Student: The target is the LPS-assembly lipoprotein from an unclassified Pseudoxanthomonas.

Target sequence: MRAGWGALAVGLLATSLGGCAMKVNRVQMDASRLAGKVDRRVACAYRQGEVVDARPSTGRAGGLGKHLFLVDDASVIVRERMTAFGIAPQGEGDEVDVRILHMYMAQNLGTKVPVVVLSATVGTQPAFTLRSQKASMNWNGSEDEAYEGYARALDDAMTQLVMRLDAGCRTT

Starting binder: SEEEEKFVKGQMAVSKLIEKLQKEGTKEAKKKAQELSEAQQKLREEGKVDELKKALKKAGGLSDDEIDAIADAMAAGWKKFD

Predicted complex (target, then binder):
Amino acid sequence: MRAGWGALAVGLLATSLGGCAMKVNRVQMDASRLAGKVDRRVACAYRQGEVVDARPSTGRAGGLGKHLFLVDDASVIVRERMTAFGIAPQGEGDEVDVRILHMYMAQNLGTKVPVVVLSATVGTQPAFTLRSQKASMNWNGSEDEAYEGYARALDDAMTQLVMRLDAGCRTT
Amino acid sequence: SEEEEKFVKGQMAVSKLIEKLQKEGTKEAKKKAQELSEAQQKLREEGKVDELKKALKKAGGLSDDEIDAIADAMAAGWKKFD
Repeated sequence: MRAGWGALAVGLLATSLGGCAMKVNRVQMDASRLAGKVDRRVACAYRQGEVVDARPSTGRAGGLGKHLFLVDDASVIVRERMTAFGIAPQGEGDEVDVRILHMYMAQNLGTKVPVVVLSATVGTQPAFTLRSQKASMNWNGSEDEAYEGYARALDDAMTQLVMRLDAGCRTT
Repeated sequence: SEEEEKFVKGQMAVSKLIEKLQKEGTKEAKKKAQELSEAQQKLREEGKVDELKKALKKAGGLSDDEIDAIADAMAAGWKKFD
């Protein structure tokens, strides 16, 4: 029974602006609301360099069905999370630069997965990519749960960064 | 804009198809839903529009013209609107 399917897909592409009832979800990532302990800190001294929001569309954190997600000031939050994981804003150690490449909500079977993708550079070494993997949730449709999901995705990416930095530490 | 509308409608169509397949609940339907989800991720990060077209074709119920309309709208708008 194909007729309803084809008409639905074409009709969705052909409908007017009045048919696009987007729901904006403003995800305000705030350190005081980023619950949970930071359970891993850098072992050696590192300092923050540049943190750049390099997303293709600044402020947007993807869409899912009718939902649009906005994450403003992402570089500010990344700097704060770097500080929480022990990468100081100033001081000694190799400089760690971070680029925010993507933020989006993936739709899996039965779950939603906020994804944060960062690129990091340590000193003059080649850049490497950090992609969150541990933020799957049964999203209840609220901004608060989306917030927590993106926060967990960011902290997962930060944990991967710390693991990479620890591997690069000199052992004495 | 008209391009943003086409992007949003393509995104909604794919999301609704995934939900329909999840509701069907068979092993084959779940695999198709997972392949659509993975194809969206590849489009978002790697620009692989042909992977999305392939996954849409496997899902069934769409003509080649409908598949092209959905996938091409999403590919054209991804960097601008997502």

Tutor: Every structure and binding outcome here is computed, not measured.

Student: How does L17V+E66D rate as a change to the binder?

Tutor: Neutral, by prediction, so the starting design remains the current lead. Shortening these side chains in helices 1 and 4 removes their contacts with target W5 and V10, which suggests that both contacts are dispensable.

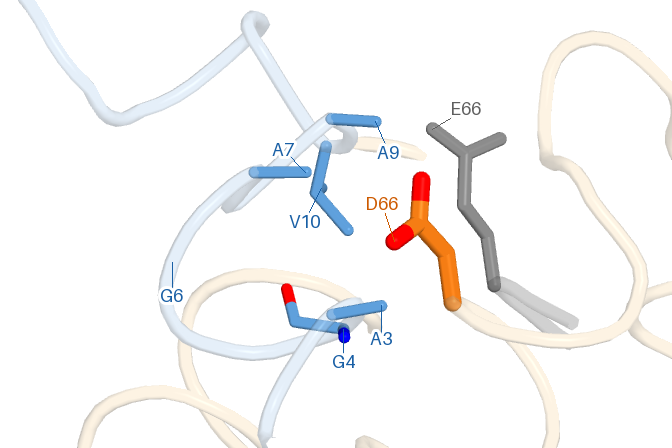
E66D near target A7, A9 and V10, with the old side chain gray, the new one orange and target residues blue. The close-ups each come from a single predicted structure, whose polar contacts are dashed; a bond that most other predictions lack is treated as absent in the text.

Student: Does binding drop with R44Y?

Tutor: No, predicted binding climbs, and this mutant becomes the current lead. In helix 2, tyrosine gives up arginine's hydrogen bonds to the backbone of target G63 and M105 but still rests against target Y104. The binder shifts, bringing its E4 and F7 against target L68. An aromatic neighbor may suit Y104 better.

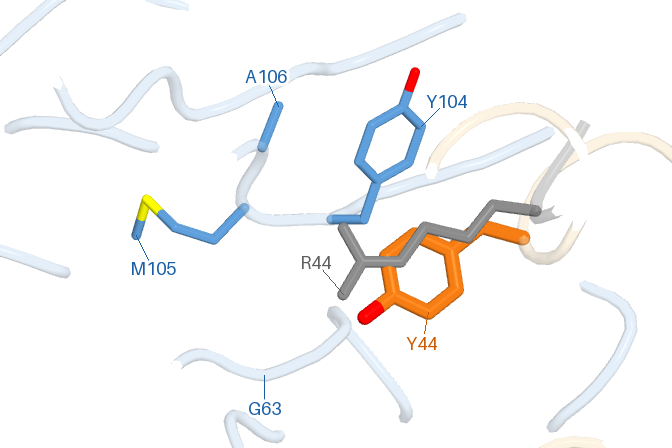
R44Y with target G63, Y104, M105 and A106.

Student: Where does Q41P+G77L stand against the current lead?

Tutor: Ahead in the predictions, so both are kept. In helix 2, proline loses glutamine's hydrogen bond to target Y104 and its contact with target A106. In helix 4, leucine adds a side chain against target R60, and its backbone hydrogen bond moves from R60 to target S57. That added surface may help, but the binder also moves, and neither mutation is tested alone.

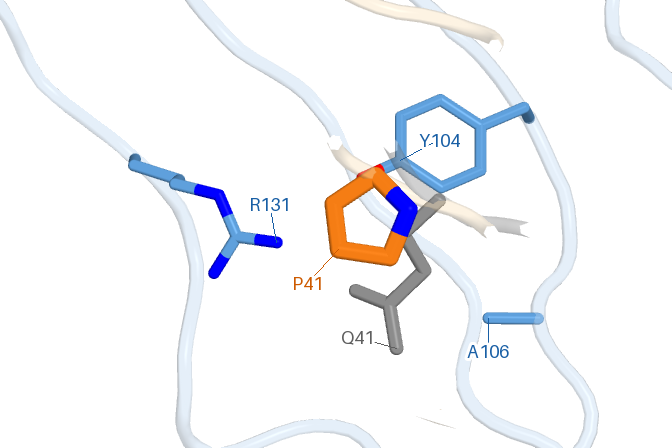
Q41P with target Y104, A106 and R131.

Student: Does Q22M+L62F improve recognition of the target?

Tutor: Yes, modelled recognition improves, and both carry forward. Methionine in helix 1 replaces a polar contact with target L109 by a greasier one, plausibly a better match. Loop position 62 has no lasting target contact before or after, so any contribution is probably indirect.

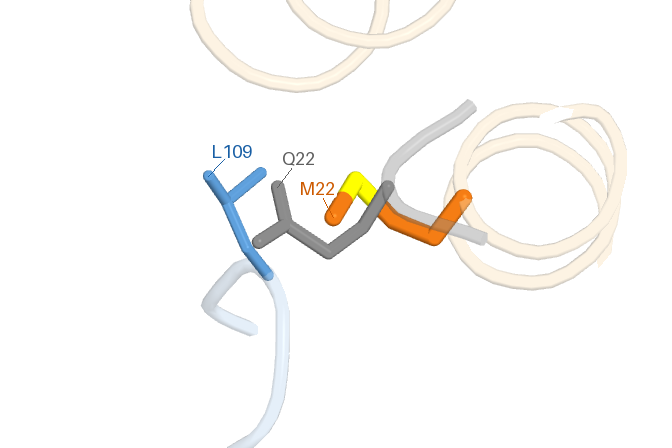
Q22M beside target L109.

Student: Does M12T+I18S bring stronger binding?

Tutor: No, predicted binding weakens sharply. In helix 1, M12 lies against target M22, G65 and K66, and I18 against target Q107 and L109. Threonine offers a hydrogen bond to the G65 backbone, while serine just grazes Q107. These small polar residues probably bury too little surface.

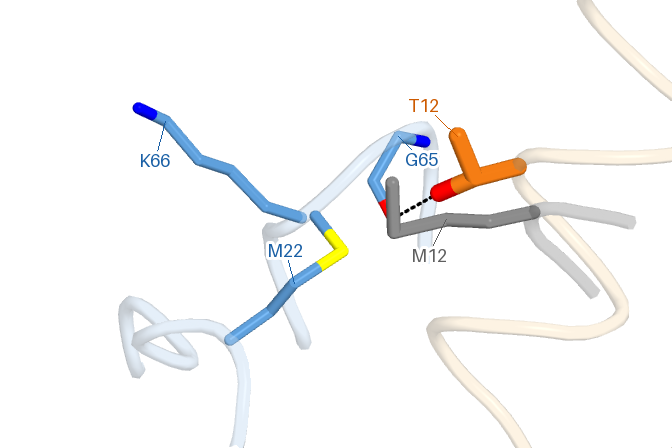
M12T with target M22, G65 and K66.

Student: How would you rate E5I+M22L+E45Q?

Tutor: Very harmful, by prediction, with no reliable placement of the binder. In the current lead, helix 1 positions 5 and 22 touch target V24 and L109. E45, in helix 2, hydrogen-bonds to target H102 and Y104 and forms a salt bridge with target R131. Losing that charge is a plausible cause, though the three mutations cannot be separated.

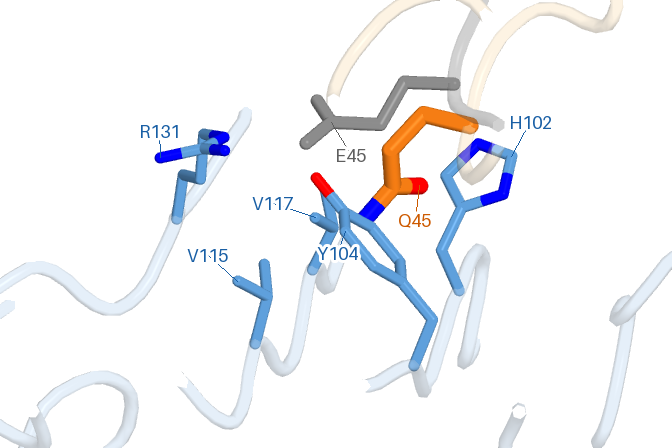
E45Q laid onto the earlier design's pose, with target H102, Y104 and R131.

Student: Does binding fall with P41Q+Y44R?

Tutor: Yes, predicted binding drops steeply. Restoring these original helix 2 residues does not restore their original hydrogen bonds. Q41 only brushes target Y104, and R44 touches it but lacks Y44's backbone bond to target H102. Binder S15 and I18 also stop packing against target Q107, so the pair may no longer suit the shifted binder.

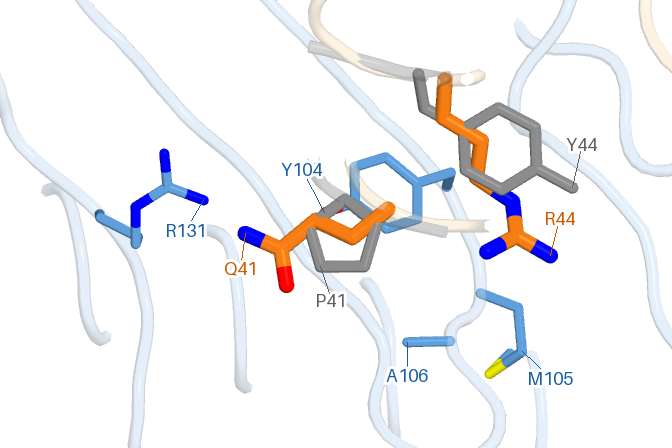
P41Q+Y44R with target Y104, M105, A106 and R131.

Student: Where does Q40R place?

Tutor: Far behind the current lead in the predictions. Q40, in helix 2, fits against target A106 and Q107 and hydrogen-bonds to the Q107 backbone. Arginine loses that bond and only skims target L64, M105 and Q107. The site seems to suit a shorter, neutral amide.

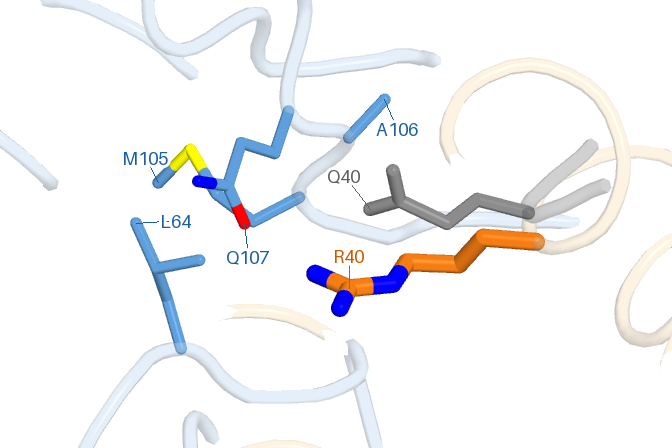
Q40R with target L64, M105, A106 and Q107.

Student: Is recognition better with V8L+L77Y+F81Y?

Tutor: Yes, it is predicted to improve, making this the current lead. In helix 1, V8 touches target V24 and K66, while the longer leucine also reaches target M22, G63, H67 and L68. In helix 4, tyrosine stays against target R60, bonds to it through the backbone and reaches L68. Near the binder's end, Y81 trades contact with target P56 for a faint one with R60. Fuller packing around L68 may explain the shared gain.

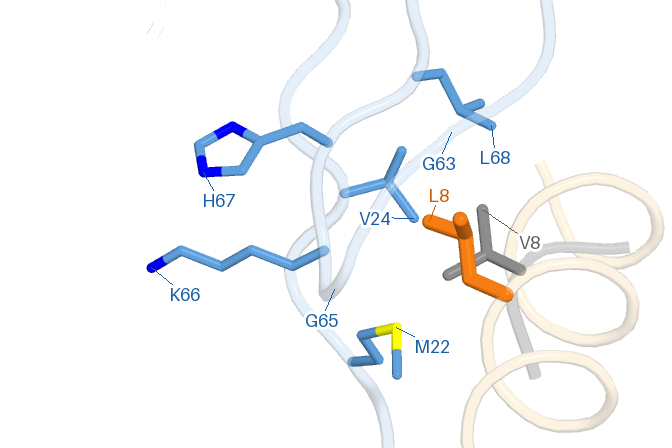
V8L among target M22, V24, G63, K66, H67 and L68.

Student: Does A33P strengthen binding?

Tutor: No, predicted binding is much weaker, and no dependable complex emerges. A33 scarcely meets target L109, so lost contact explains little. Proline lacks the backbone hydrogen a helix needs and probably distorts helix 2. The current lead tolerates P41, so that cost would depend on position.

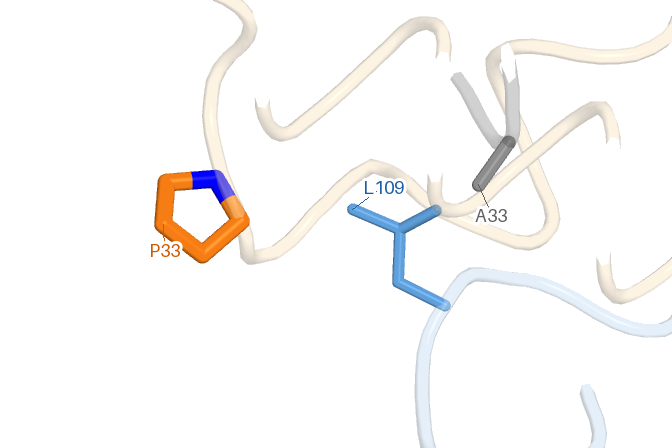
A33P laid onto the earlier design's pose, near target L109.

Student: What is your rating of S37M+E66Q?

Tutor: Neutral in the predictions, so neither is kept. Methionine in helix 2 turns a glancing touch into packing against target N108 and L109, and glutamine in helix 4 meets target L13. Binder E45 loses its backbone bond to target H102, which might offset those additions.

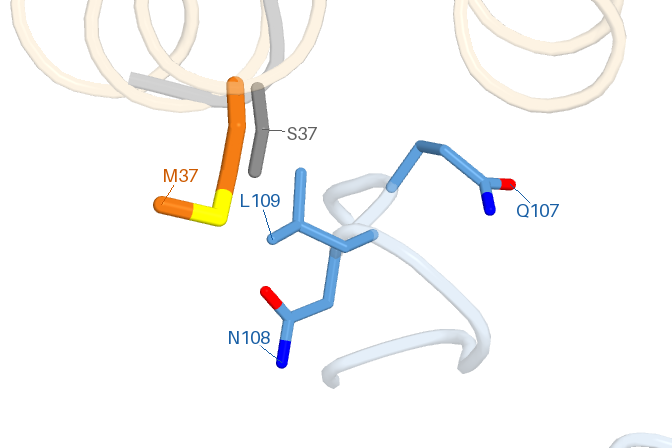
S37M with target Q107, N108 and L109.

Student: Does E3Q+Y77R lower binding?

Tutor: Yes, predicted binding falls heavily. Glutamine in helix 1 cannot keep E3's salt bridge to target R60. Arginine at 77 loses tyrosine's hold on R60 and target L68, and neighboring binder W78 also leaves R60. Removing a negative charge while adding a positive one probably disfavors binding beside that arginine.

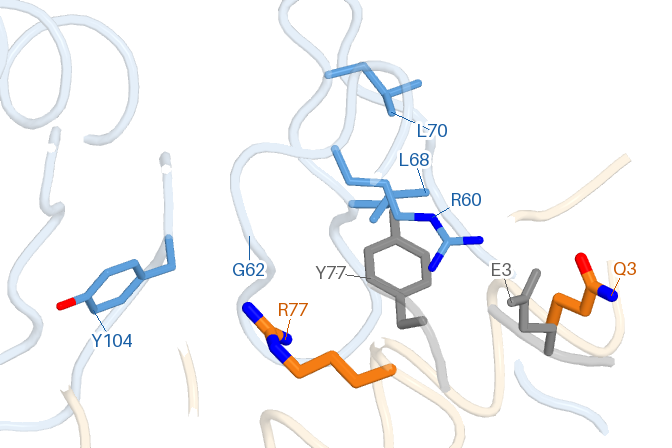
E3Q+Y77R with target R60, G62, L68 and Y104.

Student: How does K9R+A73I compare with the current lead?

Tutor: It is predicted to trail by a wide margin. K9, in helix 1, hydrogen-bonds to the backbone of target L17 and C20 and lies against target M22, whereas arginine merely brushes L17. Isoleucine at 73, in helix 4, loses alanine's slight touch on L17. Either bulkier residue could cause the accompanying shift, which breaks the bonds from binder E3 and Y77 to target R60.

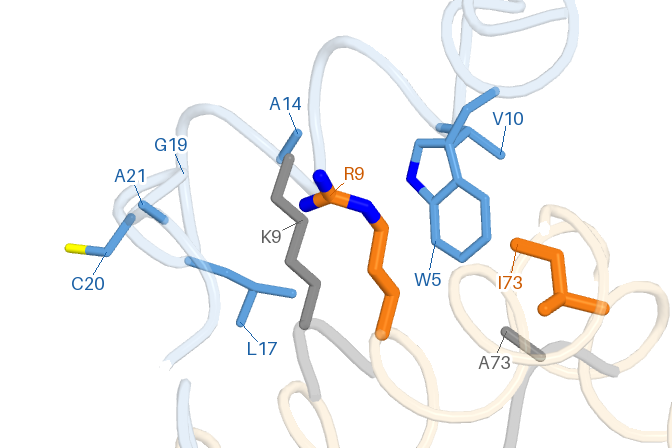
K9R+A73I with target A14, L17, G19 and C20.

Student: Does K79R give better recognition?

Tutor: No, modelled recognition is unaffected, and K79 stays. This loop position bonds to target S57 through its backbone, which either side chain allows.

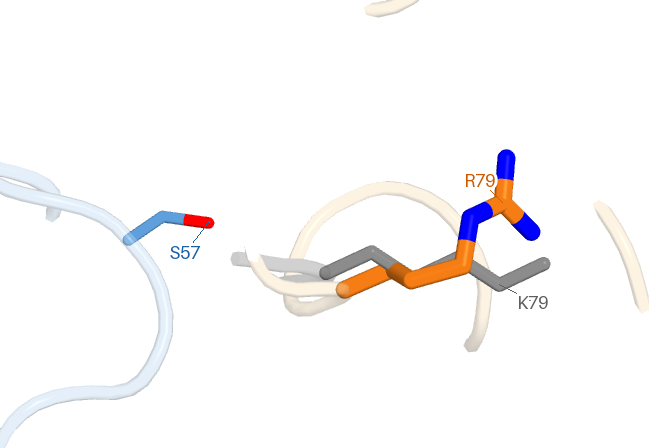
K79R beside target S57.

Student: Does L8E make binding stronger?

Tutor: No, predicted binding weakens greatly. Of leucine's broad helix 1 contacts, glutamate keeps only target L68. The binder shifts, and its E3 and E4 lose salt bridges to target R60 and R26. A charge probably fits poorly beside the nonpolar target M22, V24 and L68.

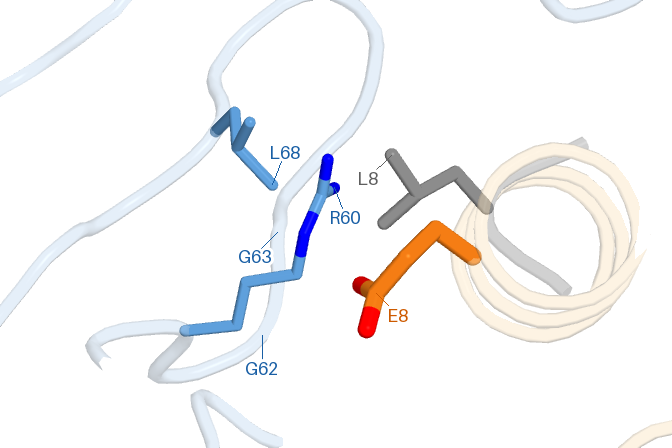
L8E with the old binder laid onto the new pose, near target R60, G62, G63 and L68.

Student: Which design is best overall?

Tutor: The one carrying V8L+Q22M+Q41P+R44Y+L62F+G77Y+F81Y. It is predicted to bind far better than the start, with a confidently modelled interface.

Final binder: SEEEEKFLKGQMAVSKLIEKLMKEGTKEAKKKAQELSEAQPKLYEEGKVDELKKALKKAGGFSDDEIDAIADAMAAYWKKYD

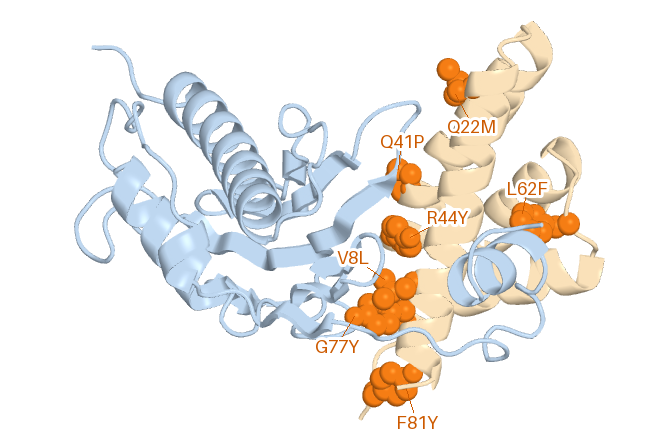
The final complex, with the target pale blue, the binder pale orange and side chains that differ from the start as orange spheres.

Student: What does this target want from a binder?

Tutor: The predictions favor leucine at binder position 8 against target M22, V24 and L68, a neutral glutamine at 40 reaching the target Q107 backbone, and tyrosine at 44 beside target Y104.

Other preferences are less certain because they come from combined mutations. These are nonpolar residues at binder 12, 18 and 22, lysine at 9 for the target's L17 and C20 backbone, tyrosine at 77 against target R60 and L68, and acids at 3 and 45 facing target R60 and R131.

The predictions disfavor glutamate at binder 8, arginine at 40, proline at 33 and, more tentatively, small polar residues at 12 and 18 or a positive charge near target R60.